# Minibinder mutations against archaeal Nob1

The target is the archaeal endoribonuclease Nob1.

Target sequence: MMHVLDTSAIILRKAIFDDMVTVPEVVNEIRDENSRLYFEIKNIRVEDAREEFISEVKKAAEKTGDIYKLSETDIRVLAKALEYNATVVSDDYAVQNVARKLGLNLERILQKGIEKEFKWIRVCKGCGRRTEKEVCEICGSETRLKKVVKK

Starting minibinder: QPPAPLSPADRRRIRRDFDILRRFIYRRFGRRARDADDGDARRRARRIYREFDALERRANRPEASRVDVERAIDEFLDFLLDD

Predicted starting complex, target first:
């Protein structure tokens, strides 16, 4: 399933899908060093939005009343999603409203926890190795508790 | 059925990824490890170099598969950017 990513999805490290695309305007919004590295390594396809689909997105946004809540980048993300009939990855209400009007599938970035089992583990702040001790027996760094989803 | 060997295109893409990671790691941690008073930061930097070296050796093995190397790179990337 094709997924179209916005800037927030990349910043929040949610480029986790098998088939991903974004638009150049999203790439231009990625400013921090870590997010740039993440984007470069994840090898996300970058394609311009086509005017045909941009126009359709704008018409849909006018009908939902969200046209002034969408950035130019948002419109282009939605247009690319419409072109592929792709899933839109966004937590923005205006983007979601317009995507629904266009009949597109949606996924949240910050998924509300359904009943997930999780546990606490202790990890070394320096080496990251799992340990039961407050001081890492391998490198001597302090340790911290980390919540992980139970498999 | 044995995994397909890395194609020349796969090897180029993987080399590109390693070059990007290497430059990032050296820029982010190379100077800071020498100047840091924070022992946790220094230990984390040493682990990052160690894990990166191990990853590069794994990818260079003749039996390396594309899927396994890509997964290992993703795991290393998650570790590298955890903070």
């Amino acid at each position: 399933m094709m997924h179209v990513l916005d800037t927030s999805a990349i910043i929040l490290r949610k480029a986790i899908f098998d088939d991903m695309v974004t638009v150049p305007e999203v790439v231009n919004e990625i400013r921090d060093e870590n997010s740039r590295l993440y984007f470069e390594i994840k090898n996300i396809r970058v394609e311009d939005a086509r005017e045909e689909f941009i126009s359709e997105v704008k018409k849909a946004a006018e009908k939902t009343g969200d046209i002034y809540k969408l950035s130019e980048t948002d419109i282009r993300v939605l247009a690319k999603a419409l072109e592929y009939n792709a899933t839109v990855v966004s937590d923005d209400y205006a983007v979601q409203n317009v995507a629904r009007k266009l009949g597109l599938n949606l996924e949240r970035i910050l998924q509300k926890g359904i009943e997930k089992e999780f546990k606490w583990i202790r990890v070394c702040k320096g080496c990251g190795r799992r340990t039961e001790k407050e001081v890492c027996e391998i490198c001597g760094s302090e340790t911290r508790l980390k919540k992980v989803v139970k498999k | 059925q044995p995994p397909a060997p890395l194609s020349p295109a796969d090897r180029r893409r993987i080399r590109r990824d390693f070059d990007i990671l290497r430059r990032f790691i050296y820029r982010r941690f190379g100077r800071r490890a020498r100047d840091a008073d924070d022992g946790d930061a220094r230990r984390r930097a040493r682990r990052i170099y160690r894990e990166f070296d191990a990853l590069e050796r794994r990818a260079n093995r003749p039996e390396a598969s594309r899927v396994d190397v890509e997964r290992a790179i993703d795991e290393f990337l998650d570790f590298l950017l955890d903070d």

All structures and binding changes here are computed predictions, not laboratory measurements.

## The face formed by helices 1 and 3

I73A has a large loss as its predicted consequence for complex formation. Ile73, in binder helix 3, only grazes target Ile41, yet with alanine the binder has no reliable placement on Nob1. So slight a contact hardly explains the result, and the isoleucine may instead support the binder's own fold. The starting sequence remains the working design.

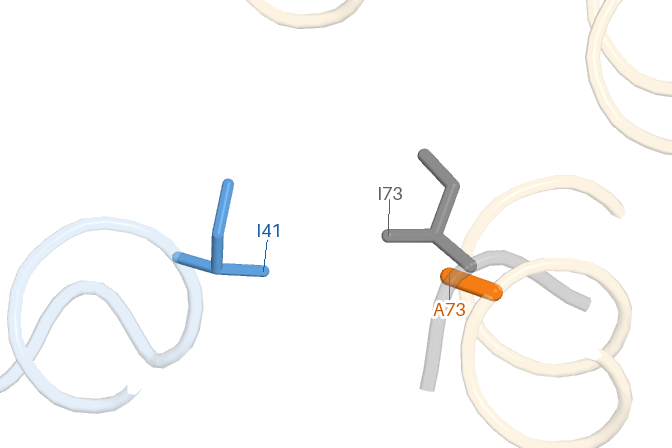
I73A beside target Ile41, overlaid on the working design's pose, with the old side chain gray, the new one orange and the target blue. In every panel, a dashed line is a polar contact in that particular model; a bond that most other predictions lack is treated as absent in the text.

The predicted outcome of I20F with L21P for engagement of the target is a large loss. In binder helix 1, Ile20 rests against target Ile41, and Leu21 against target Leu37 and Ile41. The variant has no dependable pose. Proline may disrupt the helix and phenylalanine may fit poorly, but their effects cannot be separated, and neither is kept.

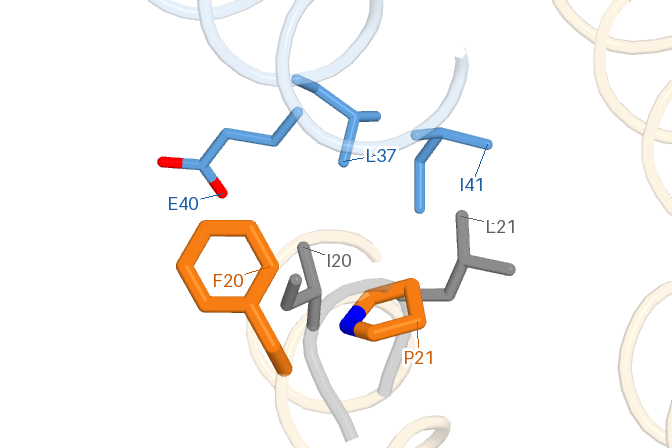
I20F and L21P, overlaid on the working design's pose, with target Leu37, Glu40 and Ile41.

D82W is predicted to impair binding severely and is dropped. Asp82 lies in the loop at the binder's end and has no consistent target contact, yet tryptophan leaves the arrangement of the complex uncertain. The starting contacts do not account for this.

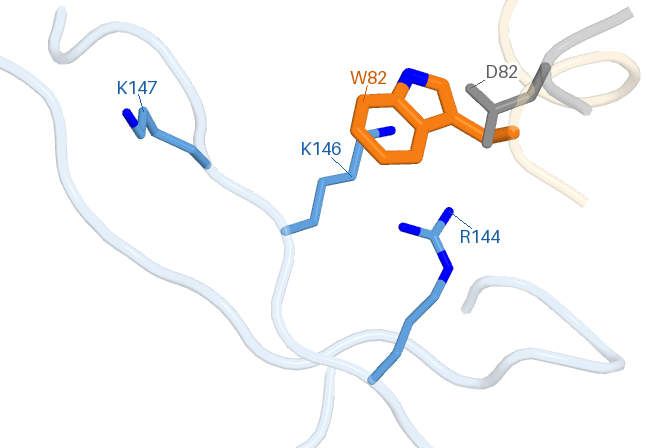
D82W, overlaid on the working design's pose, with target Arg144, Lys146 and Lys147.

For D17W, the computed consequence for complex formation is a steep loss. Asp17 in binder helix 1 lies against target Ile41, and with tryptophan no clear binding mode emerges. Although a hydrophobic ring might seem a good partner for isoleucine, this one may be too bulky and rigid for the site. The working design keeps Asp17.

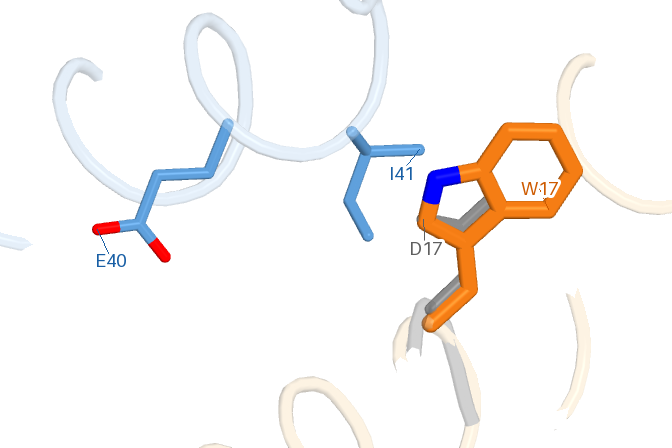
D17W, overlaid on the working design's pose, with target Glu40 and Ile41.

The outcome of F24S is a large drop in modelled engagement. Phe24 in binder helix 1 covers target Glu33 and Leu37, whereas the serine variant cannot be placed with confidence. A small polar side chain probably cannot replace the ring's broad nonpolar surface, and the mutation is discarded.

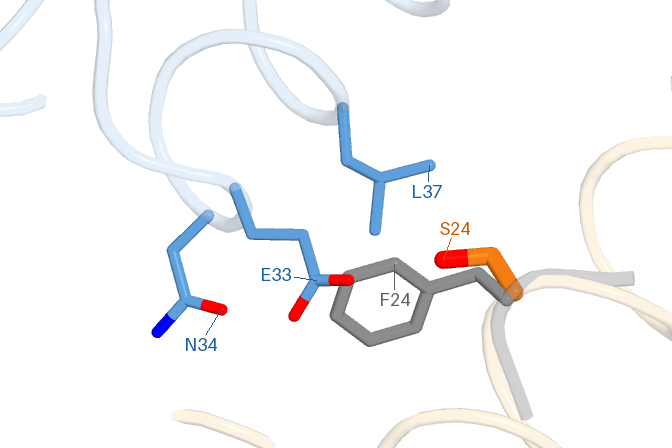
F24S, overlaid on the working design's pose, with target Glu33, Asn34 and Leu37.

F24Y is expected to weaken binding greatly. Tyrosine retains the ring that meets target Glu33 and Leu37, but this complex is also poorly defined. Its hydroxyl may be hard to fit or to bury. Together with serine, it suggests that binder position 24 needs both size and nonpolar character, and Phe24 stays.

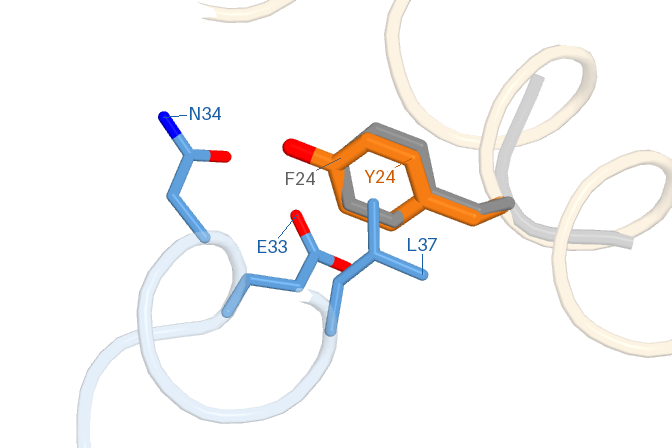
F24Y, overlaid on the working design's pose, with target Glu33, Asn34 and Leu37.

## Helix 2 and the hydrophobic patch

R43Q and I73M together bring a large predicted loss in complex formation. Arg43 in binder helix 2 has no regular target partner, binder Ile73 just brushes target Ile41, and the variant has no trustworthy pose. The earlier alanine result hints that isoleucine's shape matters at position 73, though R43Q could also contribute. Both mutations are set aside.

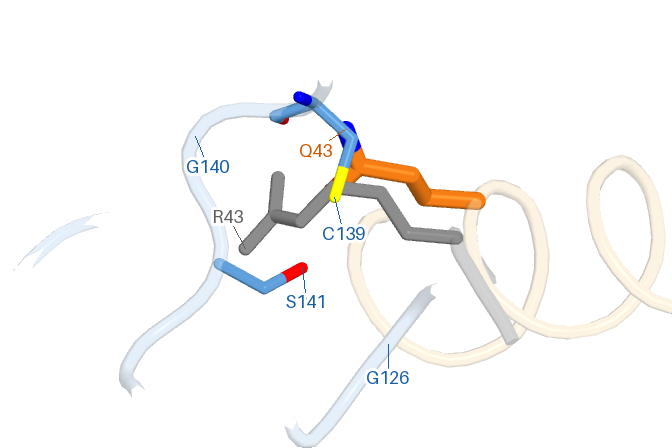
R43Q, overlaid on the working design's pose, with target Gly126, Cys139, Gly140 and Ser141.

The computed outcome of I20L with D40A for target engagement is a sharp decline, and neither is carried forward. Binder Ile20 contacts target Ile41, while Asp40 in binder helix 2 makes no lasting contact. With a differently branched side chain at one site and a charge removed at the other, the binder's position becomes uncertain. This design alone cannot show which change is responsible.

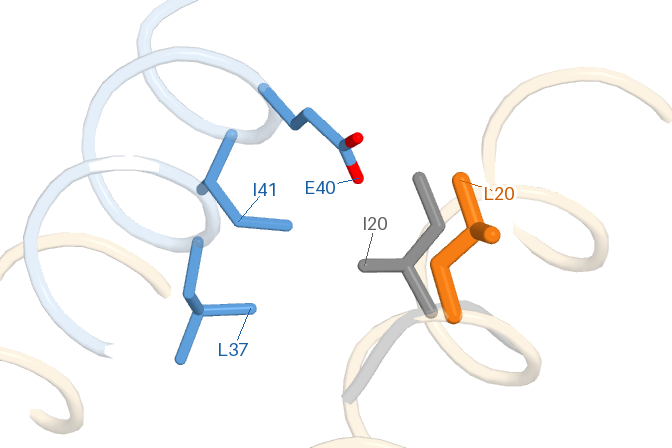
I20L, overlaid on the working design's pose, with target Leu37, Glu40 and Ile41.

R44W with R47K probably makes no difference to binding, according to the prediction. Both positions are in binder helix 2, and neither holds a steady contact with Nob1 before or after mutation, which may be why the pair is tolerated. The working design is unchanged.

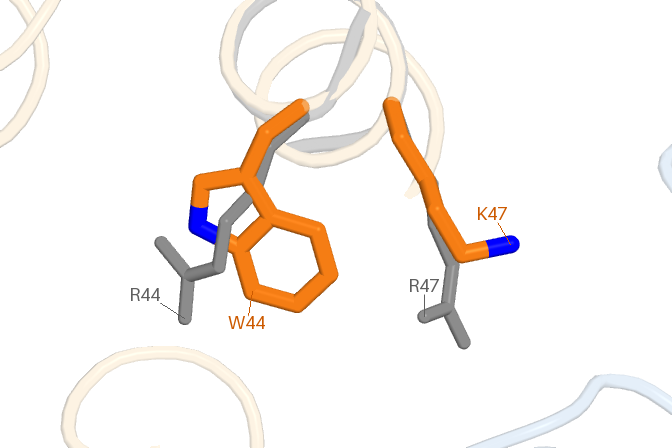
R44W and R47K, with the earlier binder overlaid on the new pose and no target residue near enough to draw.

With L81M, the modelled consequence for complex formation is a large loss. Leu81 in binder helix 3 nestles against target Asn34, Leu37 and Tyr38, and methionine gives no reliable arrangement. Both residues are hydrophobic, so the site seems to prefer leucine's compact, branched shape to a longer, flexible chain. Leu81 is retained.

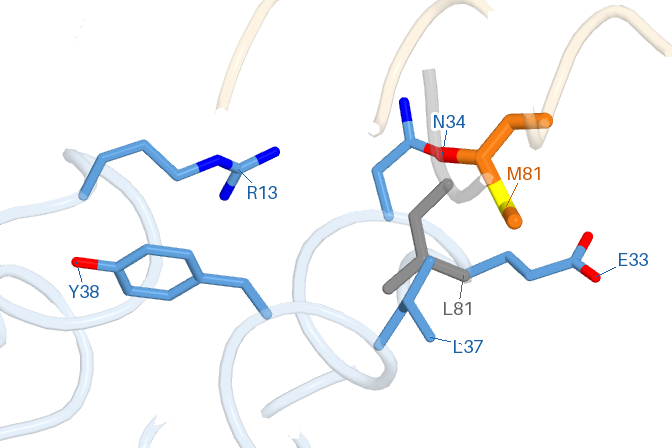
L81M with target Arg13, Glu33, Asn34, Leu37 and Tyr38.

The outcome of I20L alone is a major loss of predicted engagement, so it is not adopted. Binder Ile20 leans on target Ile41, and leucine is enough to leave the pose in doubt even without D40A. Only the branching differs, which suggests that the starting interface has little margin for small changes in packing.

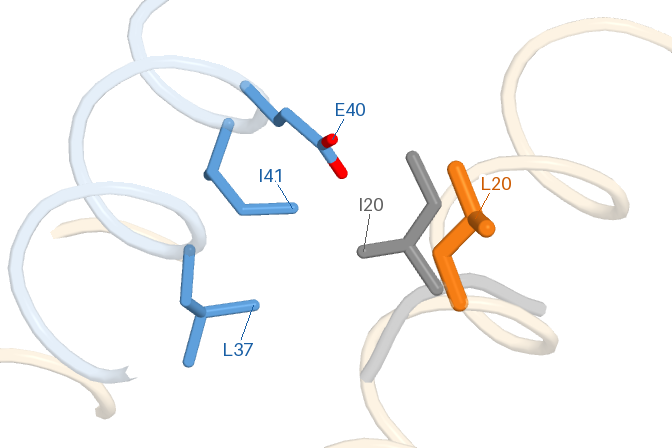
I20L beside target Leu37, Glu40 and Ile41, overlaid on the working design's pose.

## Charged positions around the patch

D74G with L81I is predicted to impair binding heavily. In binder helix 3, Asp74 forms a salt bridge with target Lys42, and Leu81 meets target Asn34, Leu37 and Tyr38. The variant has no well-defined placement. Glycine removes the charge and tends to loosen helices, while isoleucine reshapes a position already sensitive to methionine. Either could explain the loss, and neither is kept.

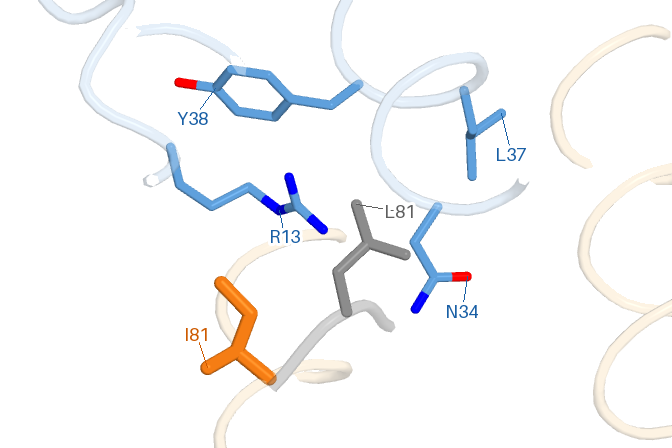
L81I, overlaid on the working design's pose, with target Arg13, Asn34, Leu37 and Tyr38.

R28D carries a large computed cost for complex formation and is discarded. Arg28 in binder helix 1 makes a salt bridge to target Glu33 and a hydrogen bond to target Asn34. With aspartate, no dependable complex is found. The short acidic side chain plausibly repels Glu33 and falls short of Asn34.

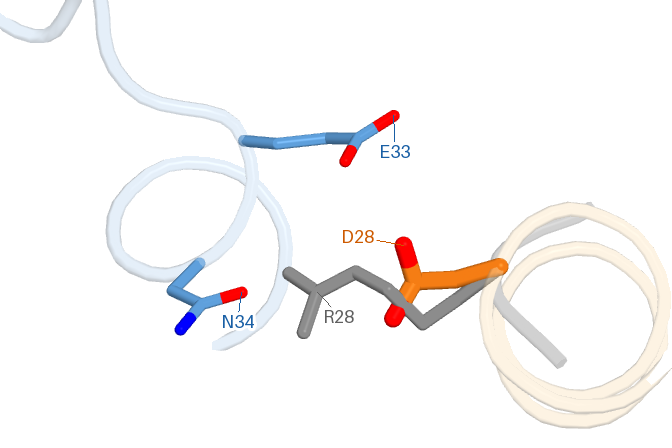
R28D, overlaid on the working design's pose, with target Glu33 and Asn34.

The expected outcome of D82N for engagement of Nob1 is a large loss. Binder Asp82 has no stable target partner in the working design, but even the similarly sized asparagine makes the pose unreliable. Asparagine and tryptophan both remove a negative charge, so longer-range attraction to basic target residues may matter, although the contacts do not establish this. Asp82 stays.

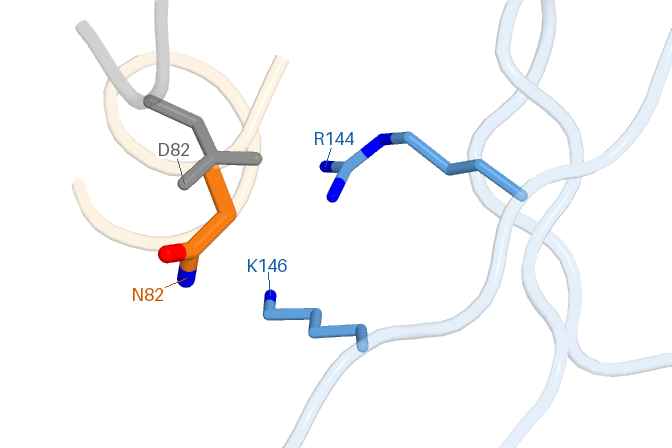
D82N, overlaid on the working design's pose, with target Arg144 and Lys146.

R28K with A41R is predicted to improve binding. Binder Lys28 keeps the positive charge and the hydrogen bond to target Asn34, but gives up the salt bridge to target Glu33. Position 41 in binder helix 2 has no consistent target contact as either alanine or arginine. Elsewhere, binder Arg47 now lies against target Trp120 and hydrogen bonds to its backbone. That added attachment may underlie the gain, though neither mutation can be credited alone. Both enter the working design.

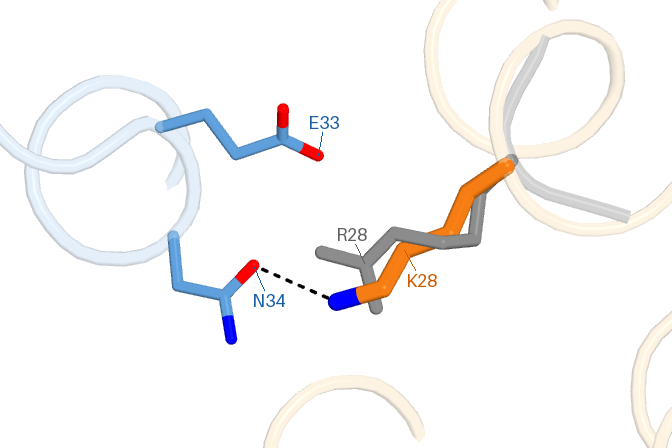
R28K with target Glu33 and Asn34, the earlier binder overlaid on the new pose.

Adding D17K yields a predicted gain in complex formation. Like the aspartate it replaces, binder Lys17 rests on target Ile41, but it also hydrogen bonds to that residue's backbone and to target Asn43. Nearby, binder Ile20 gains contact with target Glu40, while binder Arg16 loses its hydrogen bond to the Glu40 backbone. Lysine's slender, flexible chain probably preserves the packing and reaches polar partners in a way that tryptophan cannot. D17K joins R28K and A41R in the working design.

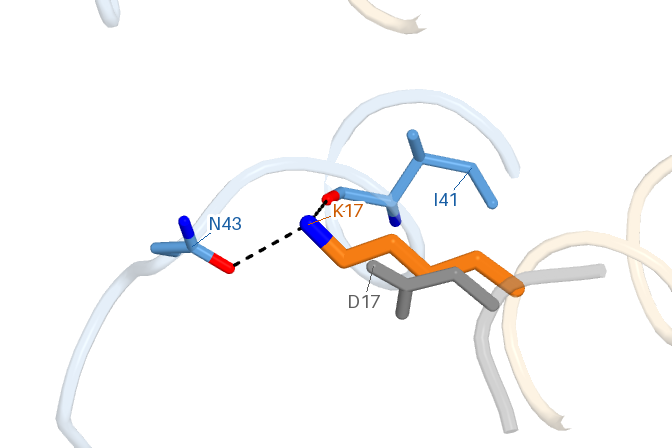
D17K with target Ile41 and Asn43.

## The edge and centre of the interface

The modelled outcome of D68S for target engagement is essentially no change. Asp68 in binder helix 3 has no persistent target contact, and serine only skims target Glu142. The position appears too peripheral for this swap to matter, and the working design keeps Asp68.

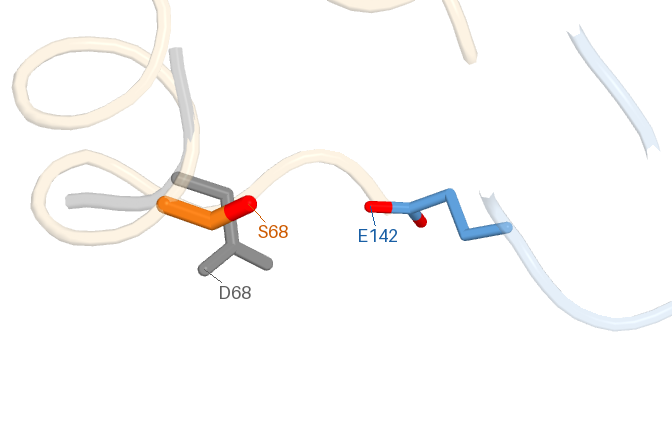
D68S with target Glu142.

I20L, now made alongside D17K, R28K and A41R, is expected to make little difference to binding. Binder Leu20 meets target Glu40 and Ile41 as isoleucine does, although packing is lost between binder Leu77 and target Lys42 and between binder Leu81 and target Leu37. The same mutation causes a large predicted loss in the starting sequence, so the broader interface may now absorb a small change of shape. Ile20 is retained.

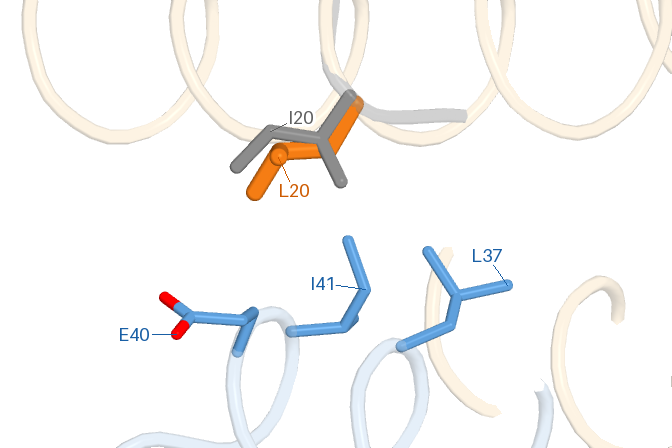
I20L with target Leu37, Glu40 and Ile41.

## The whole interface

The best design overall carries D17K, R28K and A41R. It is predicted to bind far better than the starting minibinder, and its interface is modelled with confidence.

Final sequence: QPPAPLSPADRRRIRRKFDILRRFIYRKFGRRARDADDGDRRRRARRIYREFDALERRANRPEASRVDVERAIDEFLDFLLDD

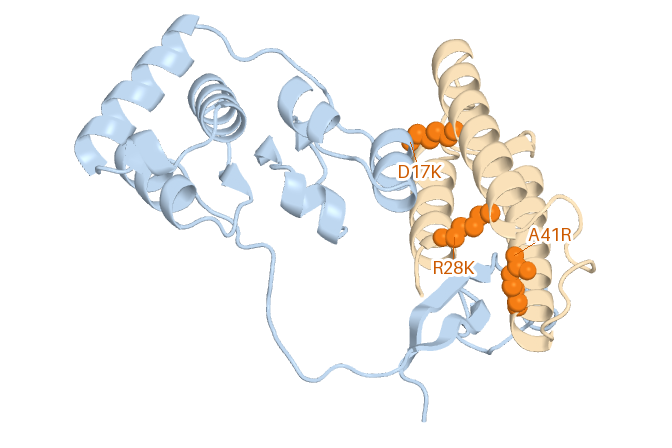
The whole final complex, with the target pale blue, the binder pale orange and the side chains changed by D17K, R28K and A41R as orange spheres.

The predictions favor a close hydrophobic fit over the target helix bearing Leu37, Tyr38 and Ile41, supplied by binder Ile20, Leu21, Phe24, Leu77 and Leu81. Phenylalanine at 24 and leucine at 81 are preferred to the alternatives tried. Around this patch, they favor long, basic side chains on binder helix 1: Lys17 reaches target Asn43 and the Ile41 backbone, Lys28 reaches target Asn34, and Arg27 pairs with target Glu33. On binder helix 3, acidic Asp74 complements target Lys42.

The final model also engages a second surface. Binder Arg47, Asp78, Phe79 and Asp82 gather around target Trp120, with Phe79 also against target Leu145. Binder Glu51 and Asp82 pair with target Arg122 and Lys147 respectively, binder Arg57 with target Glu134, and binder Arg58 and Arg61 with target Glu142. Most of these positions are untested by mutation, so their individual importance is less certain.

The predictions argue against a bulky ring at binder position 17, a hydroxyl-bearing residue at 24, an acid at 28, trimming Ile73 and removing the charge of Asp82. Proline and glycine in the contact helices also look risky, though each appears only in a paired design. All these losses come from the starting sequence, and tolerance can shift as the interface grows. On this evidence, the favored binder keeps its hydrophobic face intact and surrounds it with flexible hydrogen bond donors and complementary charges.